A minibinder for Mini-ribonuclease 3

Our target is Mini-ribonuclease 3, an RNA-processing enzyme, here from a Clostridiaceae bacterium. The site we are looking at is mostly helical, with a stretch of loop near the C-terminus, and it mixes charged and polar side chains with exposed hydrophobic ones.

Here is the target: MVKTLDLPISTLAYIGDAVYELQIRLSLLKSCPAKAGPLHSEVIKLVNAEAQAEALQLVLPFLTESESQIVKRAANQSVPSARNVDPADYRQATAFEALIGYLYLEEDFERLFDILSKANPDIEFNGSGTI

And here is our starting design, a minibinder of 94 residues: SSLEKEFERRMKKLRAMIAKIKKIPSPKKVDKIILSKKYRLMEVAIEKGNEKLAEKAYRRMVRVKPELKGEFKELFEYAKKLVKLRKRIAKANQ

Backbone model:
């Protein structure tokens, strides 16, 4: 079996993308319930590359050695240039998603929610029943 | 050191400026969340001595709430002074 730490950054980010979006959707529904269309519009504002890059900046001081290795590996990835996104934002967003995916696949849910809260000081996350 | 004490004094003032802006009423809860990250990004920029990152945070704040551009400009001008002070402290510690 492949160790989670040895999975490709793209695989970790693929999982982390889904996990993070789910947690943001659940949090917005809890604190600001809305119809699905308006809810989707608000979720996009919080999960886009710019927002995720900013989230990474907030958690960097708290990362463990293994978590820092994930972020460092992601920082070494090449970035496709054909878009209207800041390349630094894209790279940092990928690193953030990879970090989230790593923690989820390790089943370290206590740490996962600690990181989510540090990344989003103004959002309440509910760790119970997240599986 | 006296520079580090001055830096901390000025950081307290910066955080007070942010707190004042946060008290301005806003009908959009998500905009408050988005802006809060940008205020933190500006603090990170100051700690790193990174003026370009501070300017990025400022421009993003204005994009979210253009009607507060004056308040954000005031914050950014003060943040630039703190970035310079952070750089002086880093150079003195070489």
């Amino acid at each position: 079996m492949v160790k989670t730490l040895d999975l490709p950054i793209s695989t970790l980010a693929y999982i982390g993308d889904a996990v993070y979006e789910l947690q943001i959707r659940l949090s917005l529904l809890k604190s600001c319930p809305a119809k699905a269309g308006p809810l989707h519009s608000e979720v996009i504002k919080l999960v886009n590359a710019e927002a995720q890059a900013e989230a990474l900046q907030l958690v960097l001081p708290f990362l463990t050695e293994s978590e820092s290795q994930i972020v460092k590996r992601a920082a070494n990835q090449s970035v496709p240039s054909a878009r209207n996104v800041d390349p630094a934002d894209y790279r940092q967003a990928t690193a953030f998603e990879a970090l989230i995916g790593y923690l989820y696949l390790e089943e370290d849910f206590e740490r996962l929610f600690d990181i989510l809260s540090k990344a989003n000081p103004d959002i309440e996350f509910n760790g119970s029943g997240t599986i | 050191s006296s520079l580090e004490k001055e830096f901390e004094r000025r950081m307290k003032k910066l955080r007070a400026m942010i707190a004042k802006i946060k008290k301005i009423p806003s009908p959009k809860k998500v905009d408050k969340i988005i802006l809060s990250k940008k205020y933190r990004l500006m603090e990170v920029a100051i700690e790193k001595g990174n003026e370009k990152l501070a300017e990025k945070a400022y421009r993003r704040m204005v994009r979210v709430k253009p009607e507060l551009k004056g308040e954000f400009k005031e914050l950014f001008e003060y943040a630039k002074k703190l970035v310079k002070l952070r750089k002086r402290i880093a150079k003195a510690n070489q």

Every structure and every effect on binding here is computed, with nothing measured at the bench. The binder meets the target through its second and third helices, and each step mutates the current lead, meaning the best design so far.

Step 1. We begin on helix 2 with K29F/K37R, and predicted binding is preserved. Binder Lys29 lies against target Ser31 and hydrogen-bonds to it; phenylalanine keeps only the packing. Arg37 retains the lysine's hydrogen bond to target Asn120 and also leans on Glu54, while binder Ile33 picks up target Leu46. Small gains and losses may cancel, or neither mutation may matter much. We stay with the starting design.

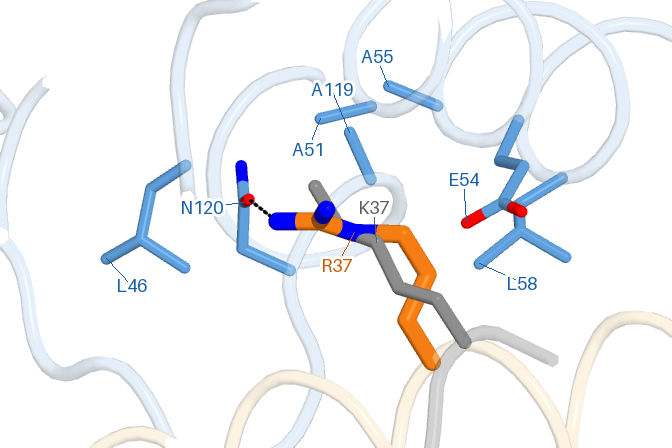
K37R near target Glu54 and Asn120, with the old side chain in gray, the new one in orange and target residues in blue. Here and below, any dashes link polar atoms that lie close in one sampled model; the discussion ignores those that don't recur across predictions.

Step 2. The binder with V30H is predicted to underperform the current lead. Val30, on helix 2, nestles against target Glu42, Lys45 and Leu46. Histidine stays on Glu42 and adds a hydrogen bond to it, but lets go of Lys45 and Leu46. An exposed hydrogen bond has to compete with water, so it is probably poor compensation for that packing. We keep the valine.

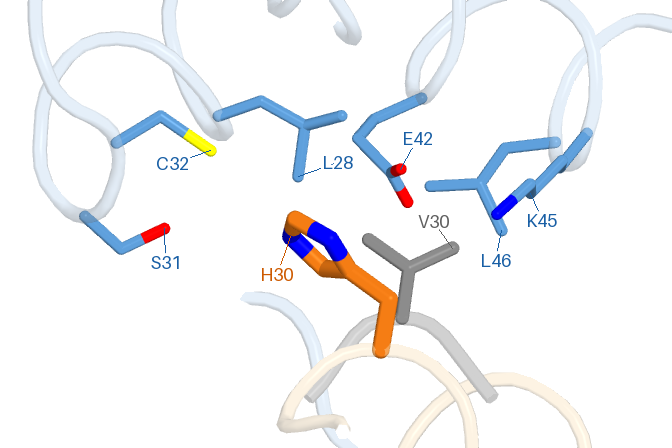
V30H beside target Glu42, Lys45 and Leu46.

Step 3. With R60Y, we expect the binder to hold the target far less avidly. Arg60 reaches from helix 3 into an acidic cluster on the target, resting on Glu50 and forming salt bridges with Glu50, Glu54 and Asp89. The tyrosine cannot be placed reliably, so we have no new contacts to inspect. Loss of the positive charge is the likely cause, and the current lead stands.

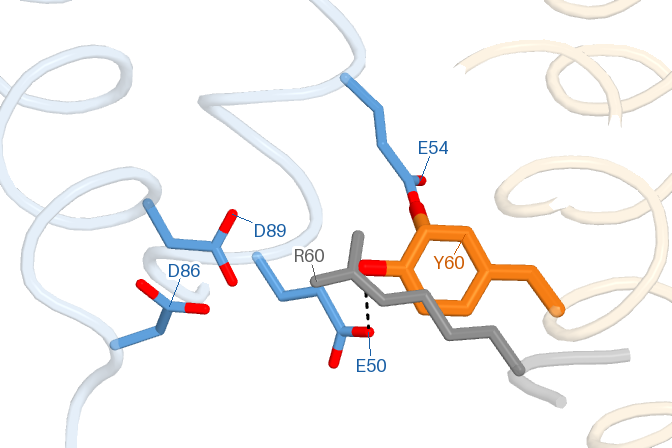
R60Y with target Glu50, Glu54, Asp86 and Asp89.

Step 4. Swapping in S36G gives a stronger binder in the prediction. Ser36, on helix 2, hydrogen-bonds to Asp122 in the target's loop, whereas glycine only grazes Pro121 and Asp122. Next door, binder Lys37 gains a hydrogen bond to the backbone of target Ala51. Glycine usually costs a helix some stability, but perhaps removing the side chain lets this one settle better against the target. This becomes the current lead.

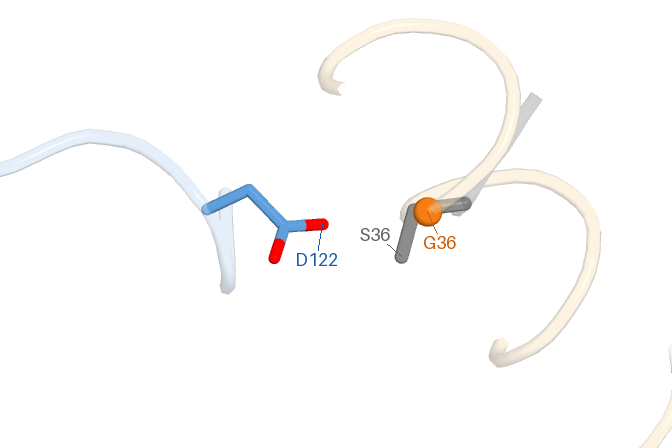
S36G next to target Asp122.

Step 5. Under R60N, modelled binding is severely impaired. Asparagine still hydrogen-bonds to target Glu50 and Glu54, but the arginine's salt bridges are gone. Elsewhere, binder Lys38 loses its bridge to Glu50, binder Lys37 trades target Glu54 and Asn120 for Leu58, and binder Lys56 pairs with Asp89. It seems that a short, neutral hydrogen-bond donor cannot replace a long, charged one among these carboxylates. Arg60 stays.

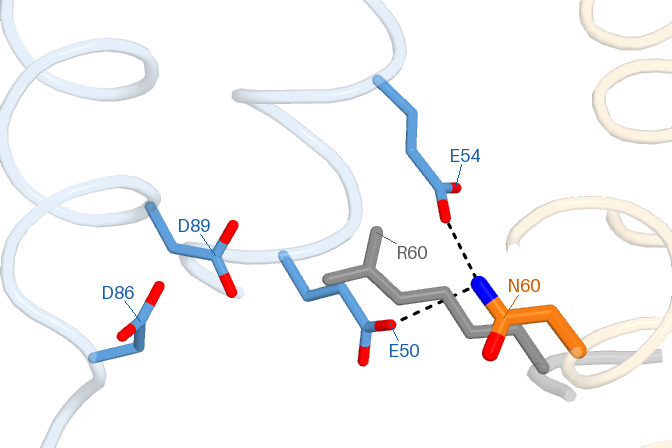
R60N facing target Glu50, Glu54 and Asp89.

Step 6. The binder with K38Y/R60L is computed to fall far short of the current lead. Lys38, on helix 2, forms salt bridges with target Glu50 and Glu54, sharing the acidic cluster with binder Arg60. Both positive charges are now removed, and the placement of both new side chains is uncertain. Lost charge pairing is a reasonable explanation, though we cannot say what K38Y would do alone. Neither mutation is kept.

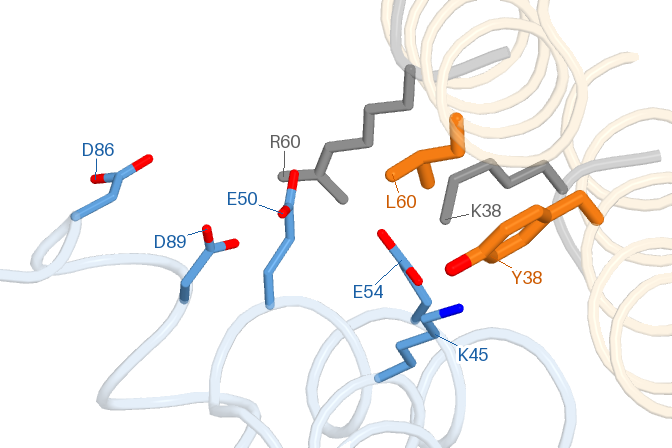
K38Y/R60L with target Lys45, Glu50, Glu54 and Asp89.

Step 7. With V30Y, the binder is expected to bind less avidly. The tyrosine keeps target Glu42 and reaches over to Leu28 and Cys32, but gives up the valine's contacts with Lys45 and Leu46. Recall that histidine loses those same partners. Together they suggest that a compact, branched side chain fits here better than a ring, so we keep Val30.

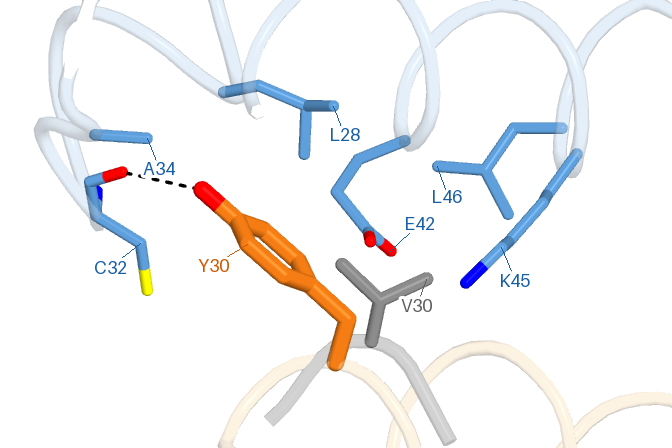
V30Y among target Leu28, Cys32, Glu42, Lys45 and Leu46.

Step 8. Bringing in K22R/S26I strengthens predicted binding. Lys22, on helix 1, has no lasting contact with the target, but arginine there forms a salt bridge with target Asp122. Binder position 26, in a loop, has no regular partner as serine or as isoleucine. Meanwhile, binder Lys37 loses target Glu54 and Asn120. The new salt bridge is a tempting explanation, but the mutations arrive together and we cannot divide the credit. Both go into the current lead.

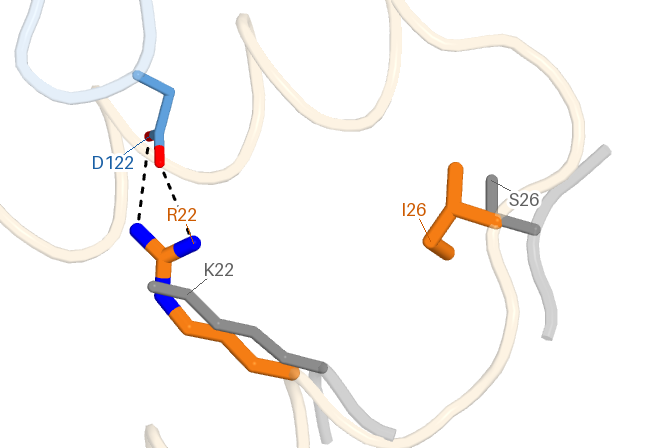
K22R/S26I shown with target Asp122.

Step 9. Computed binding under V44N is impaired. Val44, on helix 2, only brushes target Gln57 and Leu58, and asparagine makes a hydrogen bond to the Gln57 backbone. Binder Asp31 also gains a salt bridge to target Lys45, and binder Lys37 exchanges its bond to Ala51 for packing on Glu54 and Leu58. However, binder Arg40 comes off target Leu58, and binder Leu41 off Gln57. Those neighboring losses may outweigh the gains, and we retain the valine.

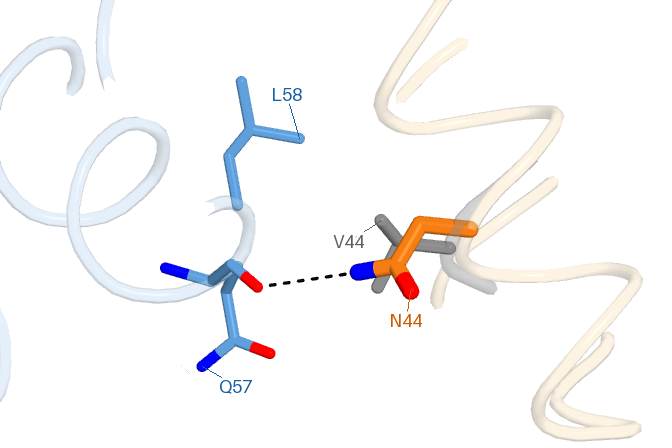
V44N alongside target Gln57 and Leu58.

Step 10. The binder with R60Y, now made in the updated background, underperforms the current lead by a wide predicted margin. This time we can see the tyrosine, lying against target Glu50 with none of the arginine's salt bridges. Binder Lys56 pairs with target Glu50 and Asp89, but binder Arg63 loses Glu50 and binder Leu41 loses Gln57. A nearby lysine apparently cannot make up for the missing arginine, so the mutation is dropped.

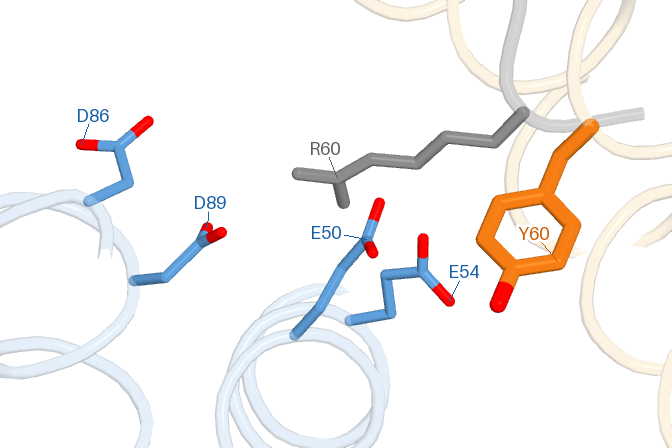
R60Y near target Glu50, Glu54 and Asp89.

Step 11. With I34F, we expect a less avid binder. Ile34, on helix 2, sits against target Lys45 and Leu46, the same patch that binder Val30 uses. Phenylalanine holds no consistent contact with the target, although binder Lys38 gains packing on target Glu54. Being hydrophobic is evidently not enough, and the rigid ring may be the wrong shape for this spot. The current lead is unchanged.

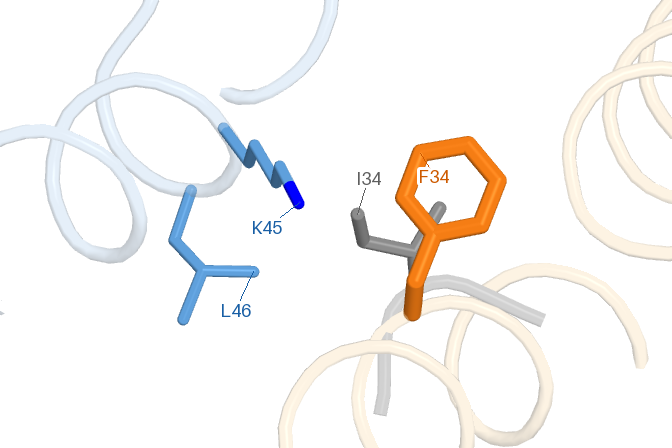
I34F beside target Lys45 and Leu46.

Step 12. Swapping in R60F leaves a much weaker binder, according to the prediction. Like tyrosine, phenylalanine rests on target Glu50 but cannot form the arginine's salt bridges to Glu50, Glu54 and Asp89. Once again binder Lys56 turns to Asp89. Since the packing on Glu50 survives, charge pairing looks like the main thing that Arg60 provides, and we leave it in place.

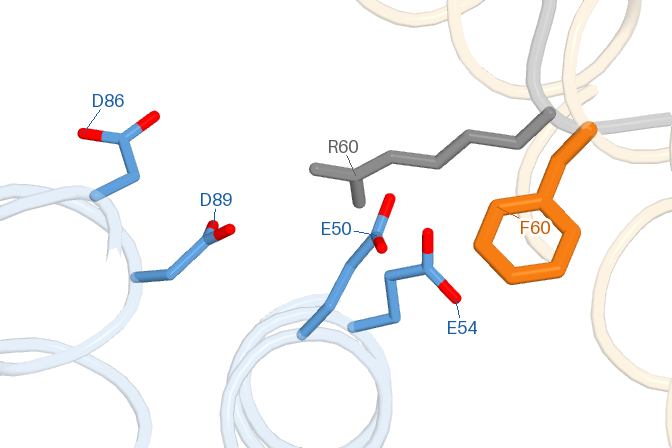
R60F with target Glu50, Glu54, Asp86 and Asp89.

Step 13. Under K29Q, predicted binding is preserved. In the current lead, Lys29 touches target Ser31, while glutamine makes no persistent contact at all. That contact therefore seems to be worth little, which agrees with the neutral result when phenylalanine occupies this position in the first step. With nothing gained, we keep the lysine.

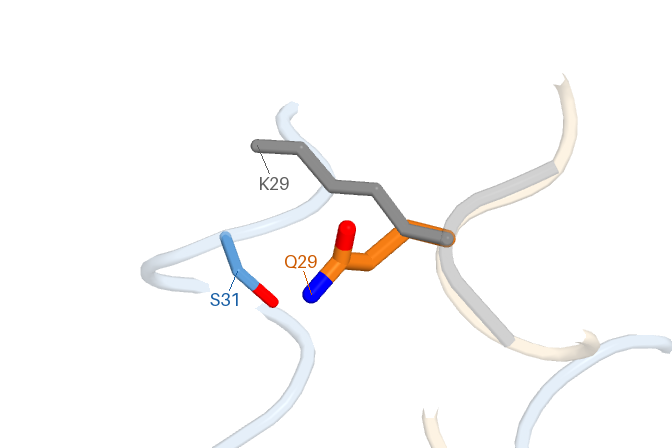
K29Q next to target Ser31.

Step 14. The binder with R63H is modelled as weaker than the current lead. Arg63 sits about a turn along helix 3 from Arg60 and forms its own salt bridge to target Glu50. Histidine, shorter and mostly uncharged at neutral pH, finds no stable partner. The penalty is smaller than at position 60, which suggests a supporting role at the acidic cluster. Arg63 is retained.

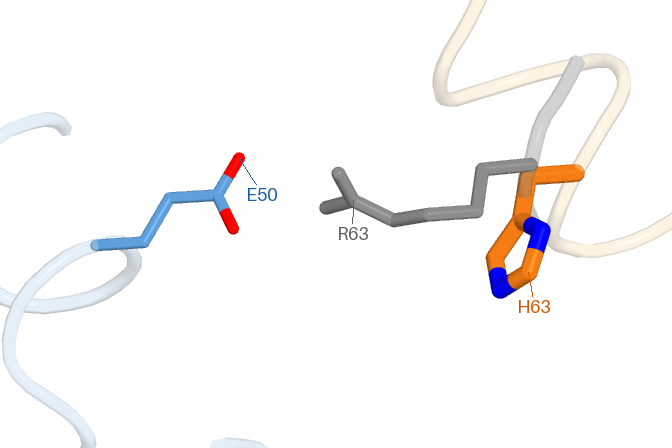
R63H opposite target Glu50.

Step 15. With I34R, the binder is predicted to bind more avidly. Arginine keeps the isoleucine's packing on target Leu46 and loses Lys45. Further along helix 2, binder Lys37 gains packing on target Ala55, and binder Lys38 on Glu54. Arg34 shows no salt bridge, so its own contacts do not explain the gain. Perhaps its flexible chain can lie on Leu46 where phenylalanine cannot, while its charge suits the generally acidic site. We carry it forward.

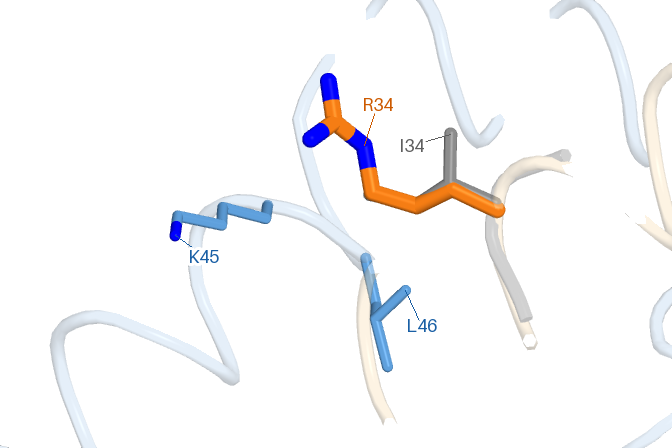
I34R beside target Lys45 and Leu46.

Step 16. Swapping in R40T leaves an equally good binder, as computed. Arg40, on helix 2, leans on target Leu58 without forming a salt bridge. Threonine keeps Leu58 and adds Pro121, and binder Val44 also settles onto Leu58. This position appears to contribute through packing, which a smaller, neutral residue can supply too. The current lead stays as it is.

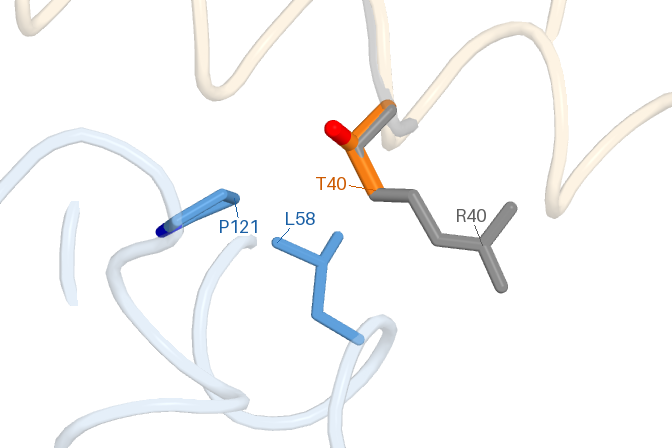
R40T with target Leu58 and Pro121.

The best design of the series therefore carries K22R/S26I/I34R/S36G. Its predicted binding is far better than that of the starting design, and its interface is modelled with confidence.

Here is its sequence: SSLEKEFERRMKKLRAMIAKIRKIPIPKKVDKIRLGKKYRLMEVAIEKGNEKLAEKAYRRMVRVKPELKGEFKELFEYAKKLVKLRKRIAKANQ

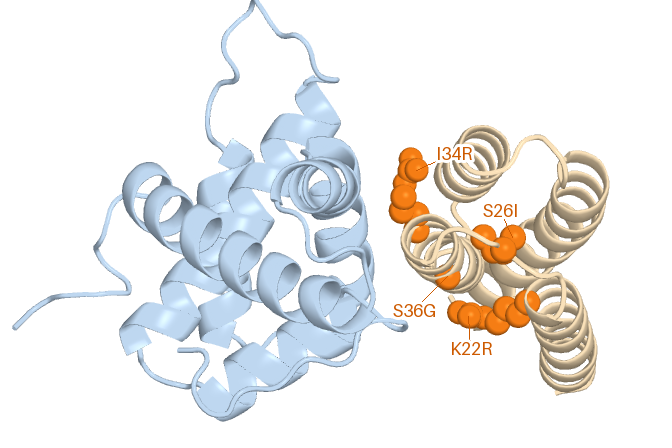
The whole final complex, with the target in pale blue, the binder in pale orange and the side chains that differ from the start as orange spheres.

So what does this target want from a binder? Above all, the predictions favor long, positive side chains facing its Glu50, Glu54 and Asp89. Binder Arg60 is central, supported by Arg63 on Glu50 and Lys38 on Glu54. Along helix 2, they favor a compact Val30 against target Glu42, Lys45 and Leu46, arginine at position 34 and glycine at 36. Binder Ile33, Lys37, Arg40 and Leu41 supply further packing, and Lys48 hydrogen-bonds to target Gln57. Binder Arg22, which reaches target Asp122, is favored as a pair with Ile26. Positions 29 and 40 appear more forgiving.

The predictions argue against neutral replacements for binder Arg60, whether polar or aromatic, against histidine at 63, against rings at 30 and 34, and against asparagine at 44. On this surface, they repeatedly disfavor a new hydrogen bond that comes at the cost of existing packing or salt bridges.